A protein surface that mixes acidic and basic side chains with glycines and a few greasy residues is an awkward thing to bind. Charges need partners to repay the loss of their water, and glycines offer little but backbone. That is the problem at this site on the large ribosomal subunit protein uL24 from a Marinimicrobia bacterium.

Target sequence: MNKIKREDTVMVLAGSYKGESGRVVKIIKEKNRAIVEGINKAKKHIRPTQDNPQGGIIEKELSINLSNLGLMNKGKLVKVGFGIDKDGKRYRINKKNGNKID

The binder is a nanobody of 123 residues, whose loops are called CDR1, CDR2 and CDR3.

Starting sequence: QVQLVESGGGLVQAGGSLRLSCTASGRTSGIASVAWFRQAPGKERDRVSAINLDYDITWYHDSVKGRFTISRDNAKNTVYLQMNSLKPEDTAVYYCAARVYDPVRPGGFDYYWGQGTQVTVSS

Predicted complex (target, then binder):
Amino acid sequence: MNKIKREDTVMVLAGSYKGESGRVVKIIKEKNRAIVEGINKAKKHIRPTQDNPQGGIIEKELSINLSNLGLMNKGKLVKVGFGIDKDGKRYRINKKNGNKID
Amino acid sequence: QVQLVESGGGLVQAGGSLRLSCTASGRTSGIASVAWFRQAPGKERDRVSAINLDYDITWYHDSVKGRFTISRDNAKNTVYLQMNSLKPEDTAVYYCAARVYDPVRPGGFDYYWGQGTQVTVSS
Repeated sequence: MNKIKREDTVMVLAGSYKGESGRVVKIIKEKNRAIVEGINKAKKHIRPTQDNPQGGIIEKELSINLSNLGLMNKGKLVKVGFGIDKDGKRYRINKKNGNKID
Repeated sequence: QVQLVESGGGLVQAGGSLRLSCTASGRTSGIASVAWFRQAPGKERDRVSAINLDYDITWYHDSVKGRFTISRDNAKNTVYLQMNSLKPEDTAVYYCAARVYDPVRPGGFDYYWGQGTQVTVSS
């Protein structure tokens, strides 16, 4: 069970975007990374072609290592733990106060 | 939405100090973070410093770390950039930018920019 899921709001904990938050739009499990909306943008040169003569420079969100993201719940950073329900199914909890996140 | 106005730029001798202000108006309660950028002639716009307004988490580019300090005054809806030990290389137009929570798209942000203020550091 992953600590961070698609659609979570997260904060970047390290690097050039430290302190910025955003919504997780994609999880890349095989690389332990995520794409966070509006964060870690890179410029990409799109060369002019006959089909797209304008070309130009666009910004695109690059992935961020999951170890550099903190889950936000109710506007606060939380340390994620896991509880087990009566059916043996794991769910996420806030380790500090024991409240369910999900 | 949100309007940003920079002030405090000017001409200063190398080794001197300036304090820039970024004052926000409009829907200011939705501002999540403020960053300072700078753009020297013929150069790309570079991110210089930023502050998260919920946690007061700050960030500095290595070229300004130890010399620049970002801070805020919520009562005045103002973010400051204190620039000490200024160098000619710091000469640029300085912009503030805000990331503002989108009220209709959860987890989304709108981005707003100020007009810029000129900082010139003479040798």

Residues are numbered sequentially along each chain, without an antibody numbering scheme. Every structure and outcome here is computed, and none has been confirmed by experiment. Each trial alters the best design so far, called the reference. The first reference is the starting nanobody, which the model cannot place on the target with confidence.

## Trial 1: Arginine in CDR1

Introduced into the reference, S33R produces a predicted loss in binding. It replaces the binder's small Ser33 with a long, positively charged side chain. Neither version has a reliable pose, so contacts cannot explain the loss.

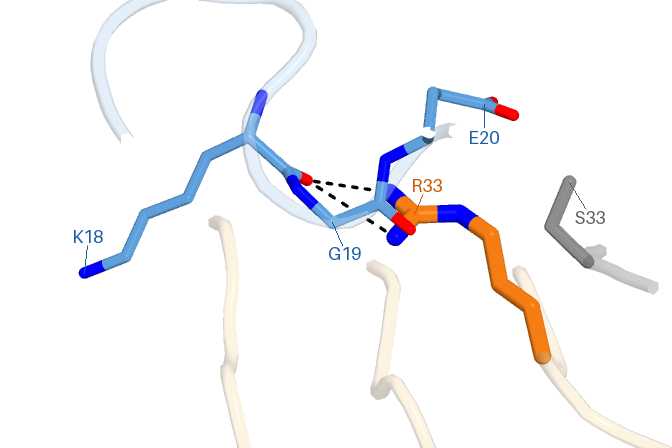
S33R near the target's Lys18, Gly19 and Glu20, with the old side chain gray, the new one orange and the target's residues blue. The close-ups each come from a single predicted structure, whose polar contacts are dashed; the text counts only contacts that most of the models share.

## Trial 2: Trimming position 57

Judged against the reference, I57V is expected to bind less well. The binder's Ile57, in CDR2, gives up one carbon while staying branched and hydrophobic. With the placement uncertain before and after, the cause is unclear.

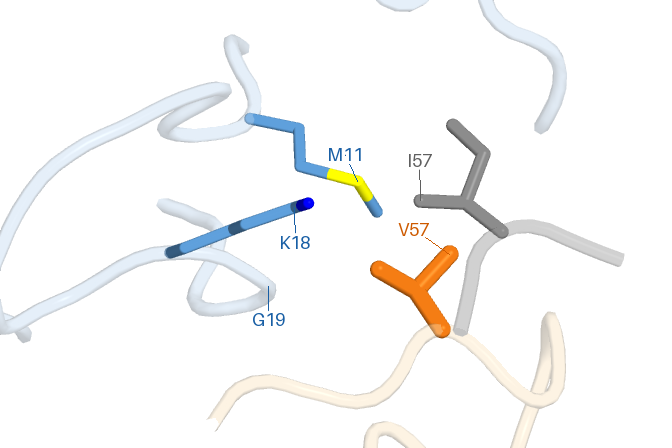
I57V with the target's Met11, Lys18 and Gly19.

## Trial 3: An acid in CDR2

Versus the reference, Y55D binds worse in the model. An aromatic ring in the binder's CDR2 becomes a short carboxylate, which is costlier to bury. There is still no dependable pose to show whether that matters.

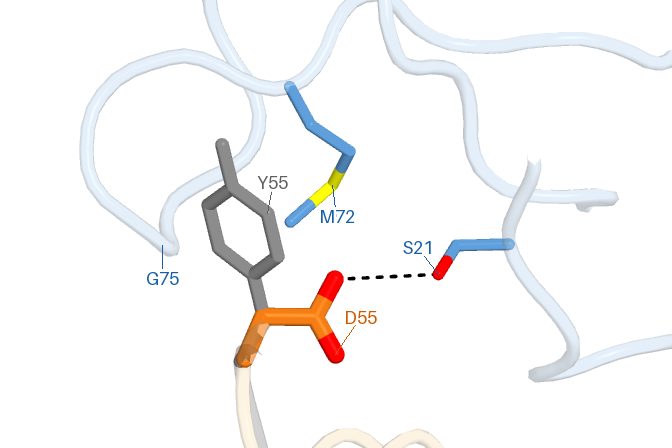
Y55D near the target's Ser21, Met72 and Gly75, with the old binder laid onto the new pose.

## Trial 4: Moving a positive charge

From what the model says, N52R+R105I likely diminishes binding. The binder gains an arginine in CDR2 and loses one in CDR3. The complex remains poorly defined and neither change is tested alone, so the starting design stays the reference.

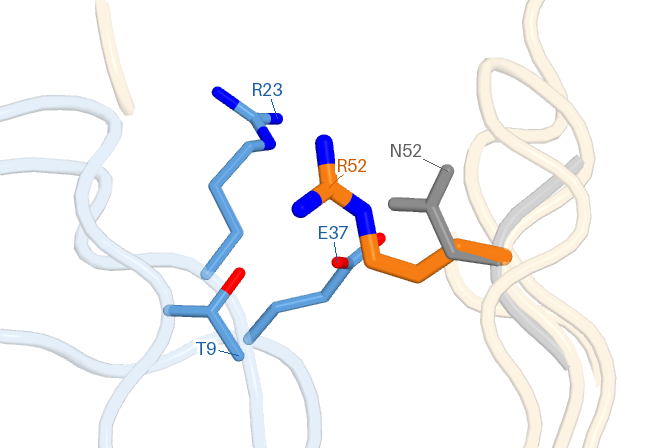
N52R near the target's Thr9, Arg23 and Glu37, with the old binder laid onto the new pose.

## Trial 5: A larger ring in CDR3

Of the two, the reference and the Y101W variant, the better predicted binder is the variant. The nanobody now takes a credible pose, with its Trp101 resting against the target's Thr9. Tryptophan's broader ring plausibly supplies enough packing surface to settle CDR3 in one place. Y101W is carried forward.

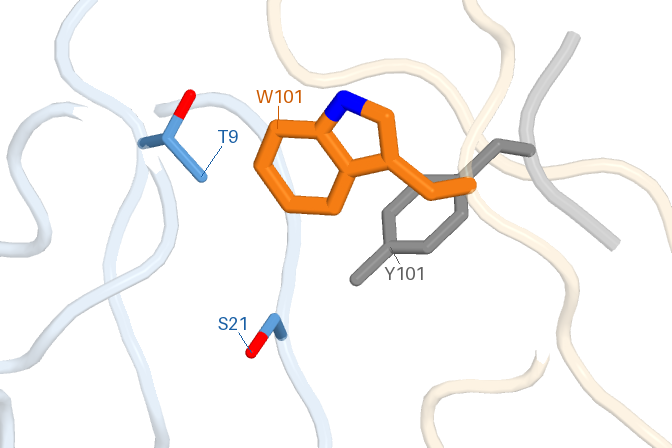
Y101W with the target's Thr9 and Ser21.

## Trial 6: Positions 99 and 109

Introduced into this new reference, R99N+F109G produces a large predicted loss in binding. In the reference, the binder's Arg99 forms a salt bridge with the target's Glu20 and a hydrogen bond to the backbone of Ser21. Phe109, also in CDR3, lies against the target's Ser21 and Gly22. With both the charge and the ring removed, the pose becomes unreliable, and either change could be responsible.

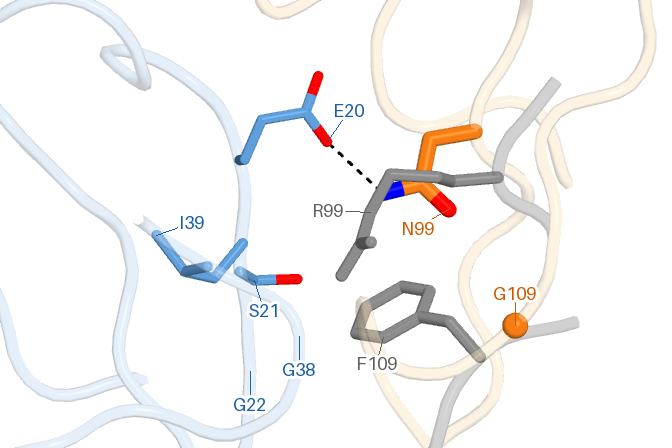
R99N+F109G with the target's Glu20, Ser21 and Gly22.

## Trial 7: Two nonpolar residues of CDR2

Judged against the reference, I57H+W59L sharply lowers predicted binding. The binder's Ile57 normally touches the target's Lys18 and Gly19, while Trp59 covers Ser16 and Lys18. Lysine has a greasy stem beneath its charged tip, which can suit such neighbours. Making one more polar and the other smaller may spoil that fit, though their effects cannot be separated. The variant has no trustworthy pose.

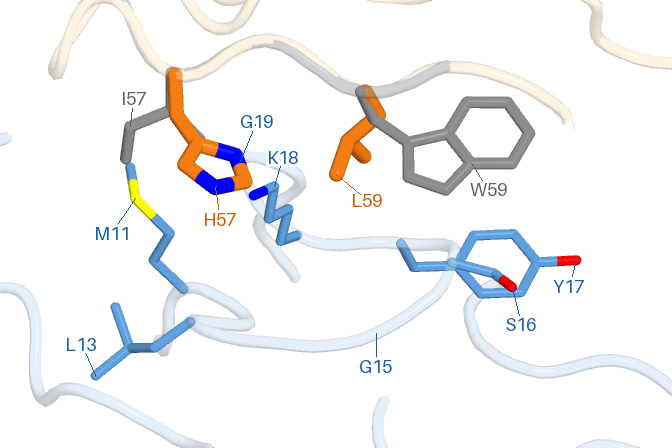
I57H+W59L near the target's Ser16, Lys18 and Gly19, with the variant laid onto the earlier design's pose.

## Trial 8: Reversing a charge

Versus the reference, R99D is predicted to bind far worse. This change isolates the binder's Arg99, and without it the model no longer settles on a pose. Aspartate cannot replace the salt bridge to the target's Glu20 or donate a side-chain hydrogen bond to the Ser21 backbone. It may also repel the glutamate.

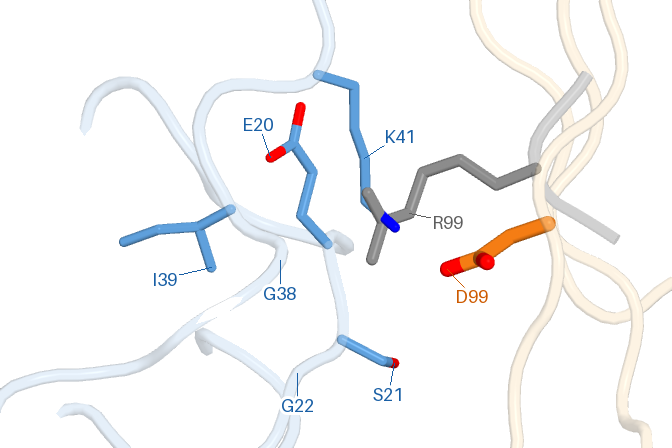
R99D with the target's Glu20, Ser21 and Gly22.

## Trial 9: Small residues in CDR3

From what the model says, R99G+F109A likely weakens binding a great deal. The binder loses the side chain that pairs with the target's Glu20, and only a methyl group remains of the one that covers Ser21 and Gly22. Confidence in the pose goes too, with no way to divide the blame.

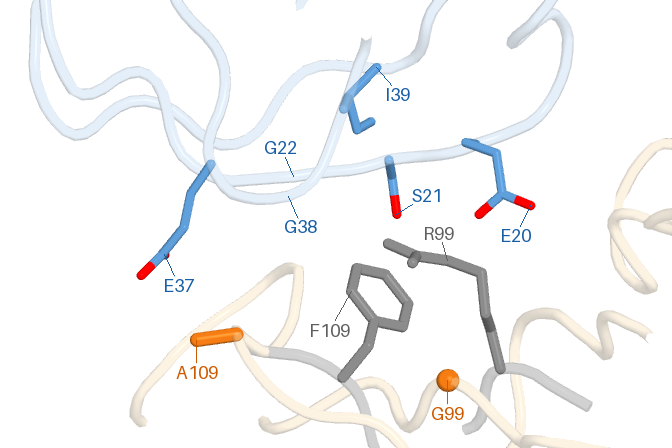
R99G+F109A with the target's Glu20, Ser21 and Gly22.

## Trial 10: A ring at position 99

Of the reference and the R99Y variant, the reference is by far the better predicted binder. Tyrosine is large and can donate a hydrogen bond, but it has no positive charge for the target's Glu20. The variant cannot be placed reliably, which suggests that bulk and a donor are not enough here.

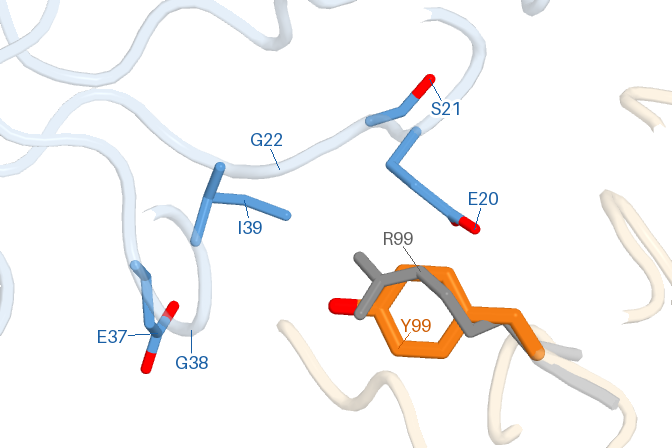
R99Y near the target's Glu20, Ser21 and Gly22, with the variant laid onto the earlier design's pose.

## Trial 11: Flexible chains for rings

Introduced into the reference, Y55M+F109K produces a steep drop in computed binding. The binder's Tyr55 sits against the target's Met11 and Leu77 and hydrogen-bonds to the Leu77 backbone. Methionine keeps the greasiness but lacks a hydroxyl, while lysine brings a charge to where Phe109 meets the target's Ser21 and Gly22. Either could account for the pose becoming uncertain.

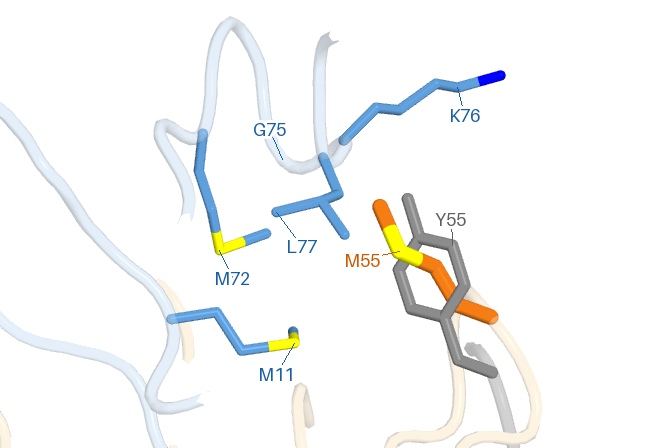
Y55M with the target's Met11, Lys76 and Leu77.

## Trial 12: Removing a hydroxyl

Judged against the reference, Y55F is expected to bind much more weakly. Phenylalanine keeps the ring that meets the target's Met11 and Leu77, yet the model loses its hold on the pose. Since only the hydroxyl is missing, the binder's Tyr55 probably depends on it for the hydrogen bond to the Leu77 backbone.

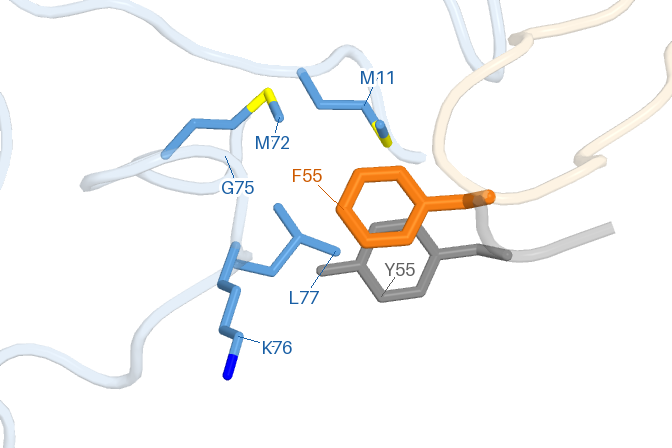
Y55F with the target's Met11, Lys76 and Leu77.

## Trial 13: Glycine at position 99

Versus the reference, R99G binds far worse in the model, again without a dependable pose. The binder keeps Phe109 this time, and no new charge or bulk is added. Losing the arginine's links to the target's Glu20 and Ser21 seems sufficient, although glycine may also loosen the loop.

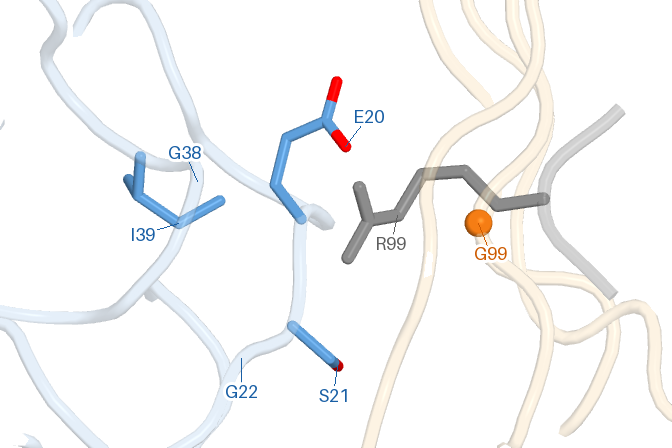
R99G with the target's Glu20, Ser21 and Gly22.

## Trial 14: Lysine and serine in CDR3

From what the model says, R99K+F109S likely diminishes binding greatly and leaves the pose in doubt. Lysine keeps the positive charge but lacks arginine's broad, flat head, which can engage the target's Glu20 and Ser21 together. Serine, however, also strips the binder of its ring over Ser21 and Gly22, so lysine may not be at fault.

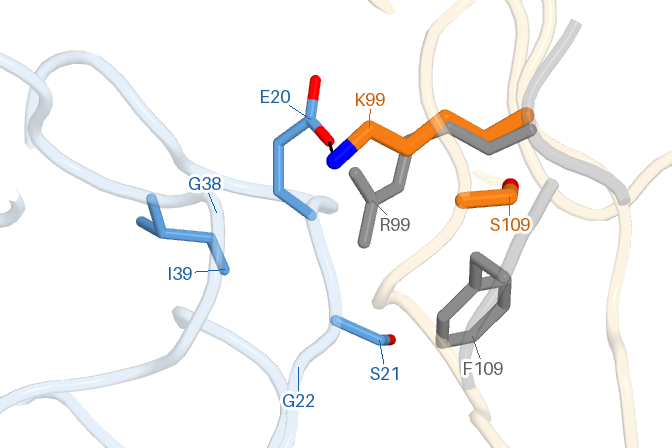
R99K+F109S with the target's Glu20, Ser21 and Gly22.

## Trial 15: Positions 55 and 99

Between the reference and Y55I+R99K, the prediction strongly favors the reference. The variant has no settled placement. Isoleucine lacks the hydroxyl that the binder's Tyr55 appears to offer the target's Leu77, and trial 12 suggests that this alone could be enough. Whether lysine can stand in for Arg99 stays open.

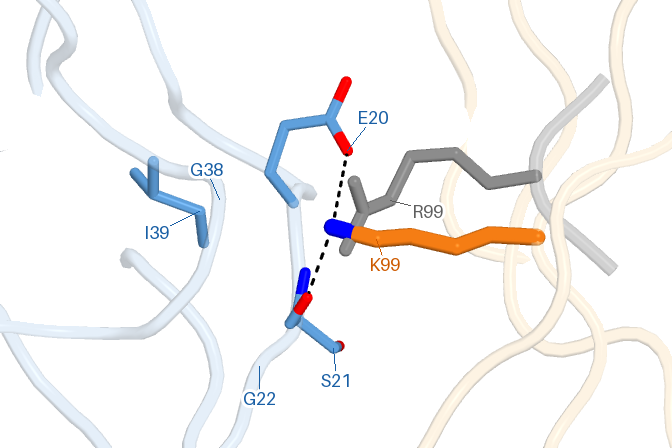
R99K with the target's Glu20, Ser21 and Gly22.

## Trial 16: Positions 58 and 108

Introduced into the reference, T58R+G108S produces a predicted gain in binding. The binder's position 58, in CDR2, only grazes the target's Lys18 before and after. In CDR3, Gly108 has no lasting contact, whereas Ser108 brushes the target's Arg23 and Glu37. Next door, the binder's Gly107 gains a backbone-to-backbone hydrogen bond with Arg23.

Serine is less flexible than glycine and may hold the loop in a shape that allows this bond, but neither change is tested alone. Both are carried forward.

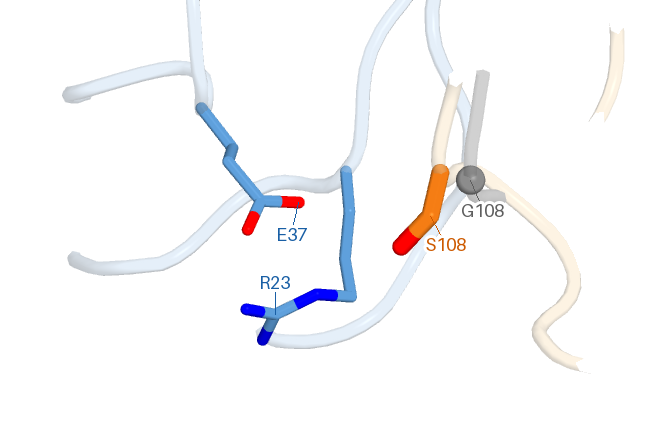
G108S with the target's Arg23 and Glu37.

## Trial 17: A methyl group in CDR1

Judged against the updated reference, S33T confers diminished binding in the model. The binder's Ser33 hydrogen-bonds to the target's Glu20, and threonine keeps that bond while adding some packing against the same residue. Elsewhere, though, the binder's Trp59 loses contact with the target's Lys18. The extra methyl may nudge the nanobody out of its best fit, so Ser33 stays.

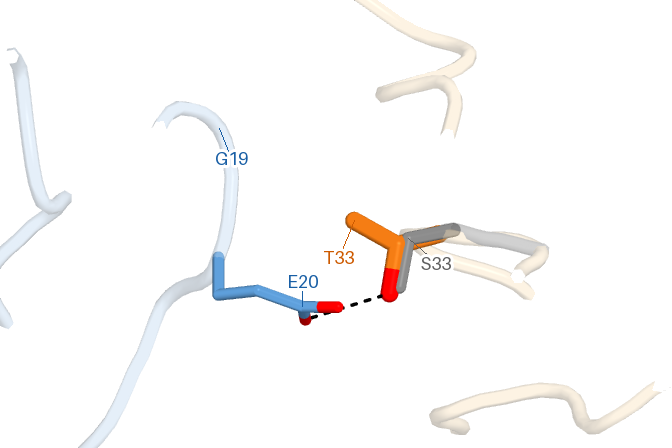
S33T with the target's Gly19 and Glu20.

## Trial 18: Positions 104 and 109

Versus the reference, V104T+F109L is predicted to bind better. The binder's position 104 makes no consistent contact as valine or threonine. Leu109 keeps the packing against the target's Ser21 but gives up Gly22, and the binder's Trp101 now reaches Ser21 too.

A smaller hydrophobic residue may let CDR3 sit more snugly, although an indirect contribution from Thr104 cannot be excluded. Both changes join the reference.

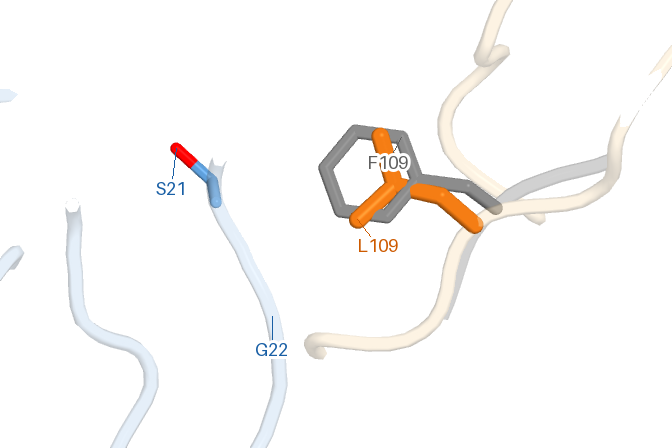
F109L with the target's Ser21 and Gly22.

## Trial 19: Threonine on a new background

From what the model says, S33T likely diminishes binding to a large degree in this reference. Serine still hydrogen-bonds to the target's Glu20, but the threonine variant now has no reliable pose at all. The contacts do not explain why the penalty exceeds that in trial 17, though both results suggest little spare room at the binder's position 33.

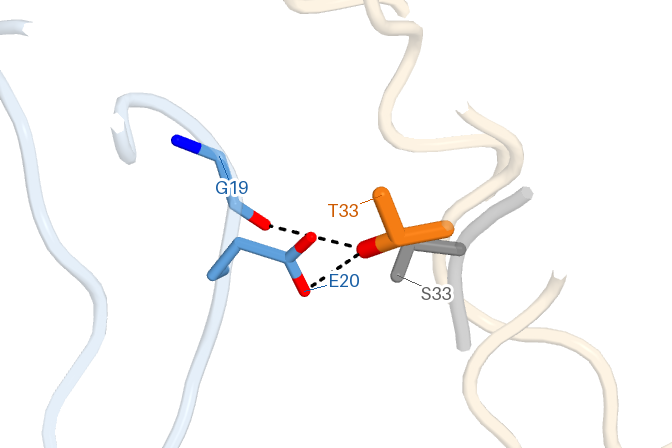
S33T with the target's Gly19 and Glu20.

## The resulting design

The best design overall comes from trial 18 and carries T58R+Y101W+V104T+G108S+F109L. It is predicted to bind far better than the start, with moderate confidence in the modelled interface.

Final sequence: QVQLVESGGGLVQAGGSLRLSCTASGRTSGIASVAWFRQAPGKERDRVSAINLDYDIRWYHDSVKGRFTISRDNAKNTVYLQMNSLKPEDTAVYYCAARVWDPTRPGSLDYYWGQGTQVTVSS

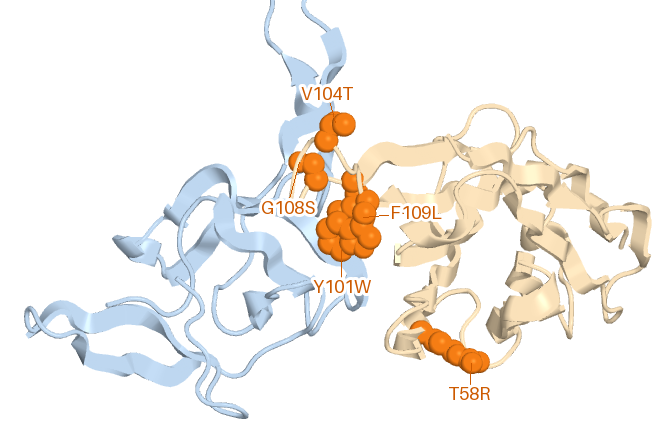
The whole final complex, with the target pale blue, the binder pale orange and the side chains that differ from the start as orange spheres.

## What this target wants

The predictions favor a binder that surrounds the target's Glu20 with polar partners. The binder's Arg99 and framework Arg47 form salt bridges to it, and Ser33 adds a hydrogen bond. Arg99 has the firmest support, since aspartate, tyrosine and glycine each bring a large predicted loss. Arg47, which also meets the target's Ser16 and Tyr17, is never varied. Nearby, the target's Glu37 pairs with the binder's Arg105 and Ser108.

The model also favors hydrogen bonds to exposed target backbone. The binder's Asn52 reaches Gly19, Arg99 reaches Ser21, Gly107 reaches Arg23, and Tyr55 reaches Leu77. Position 55 appears to need a hydroxyl as well as a ring.

For packing, the preference is a broad tryptophan at binder position 101, lying across the target's Thr9, Ser21 and Met72. Ile57 and Trp59 supply nonpolar cover around the target's Lys18. Leucine suits position 109, while tiny or polar residues there appear only in losing pairs and cannot be judged alone.

The predictions argue against removing the charge at 99, dropping the hydroxyl at 55, or enlarging Ser33, even by a single methyl group.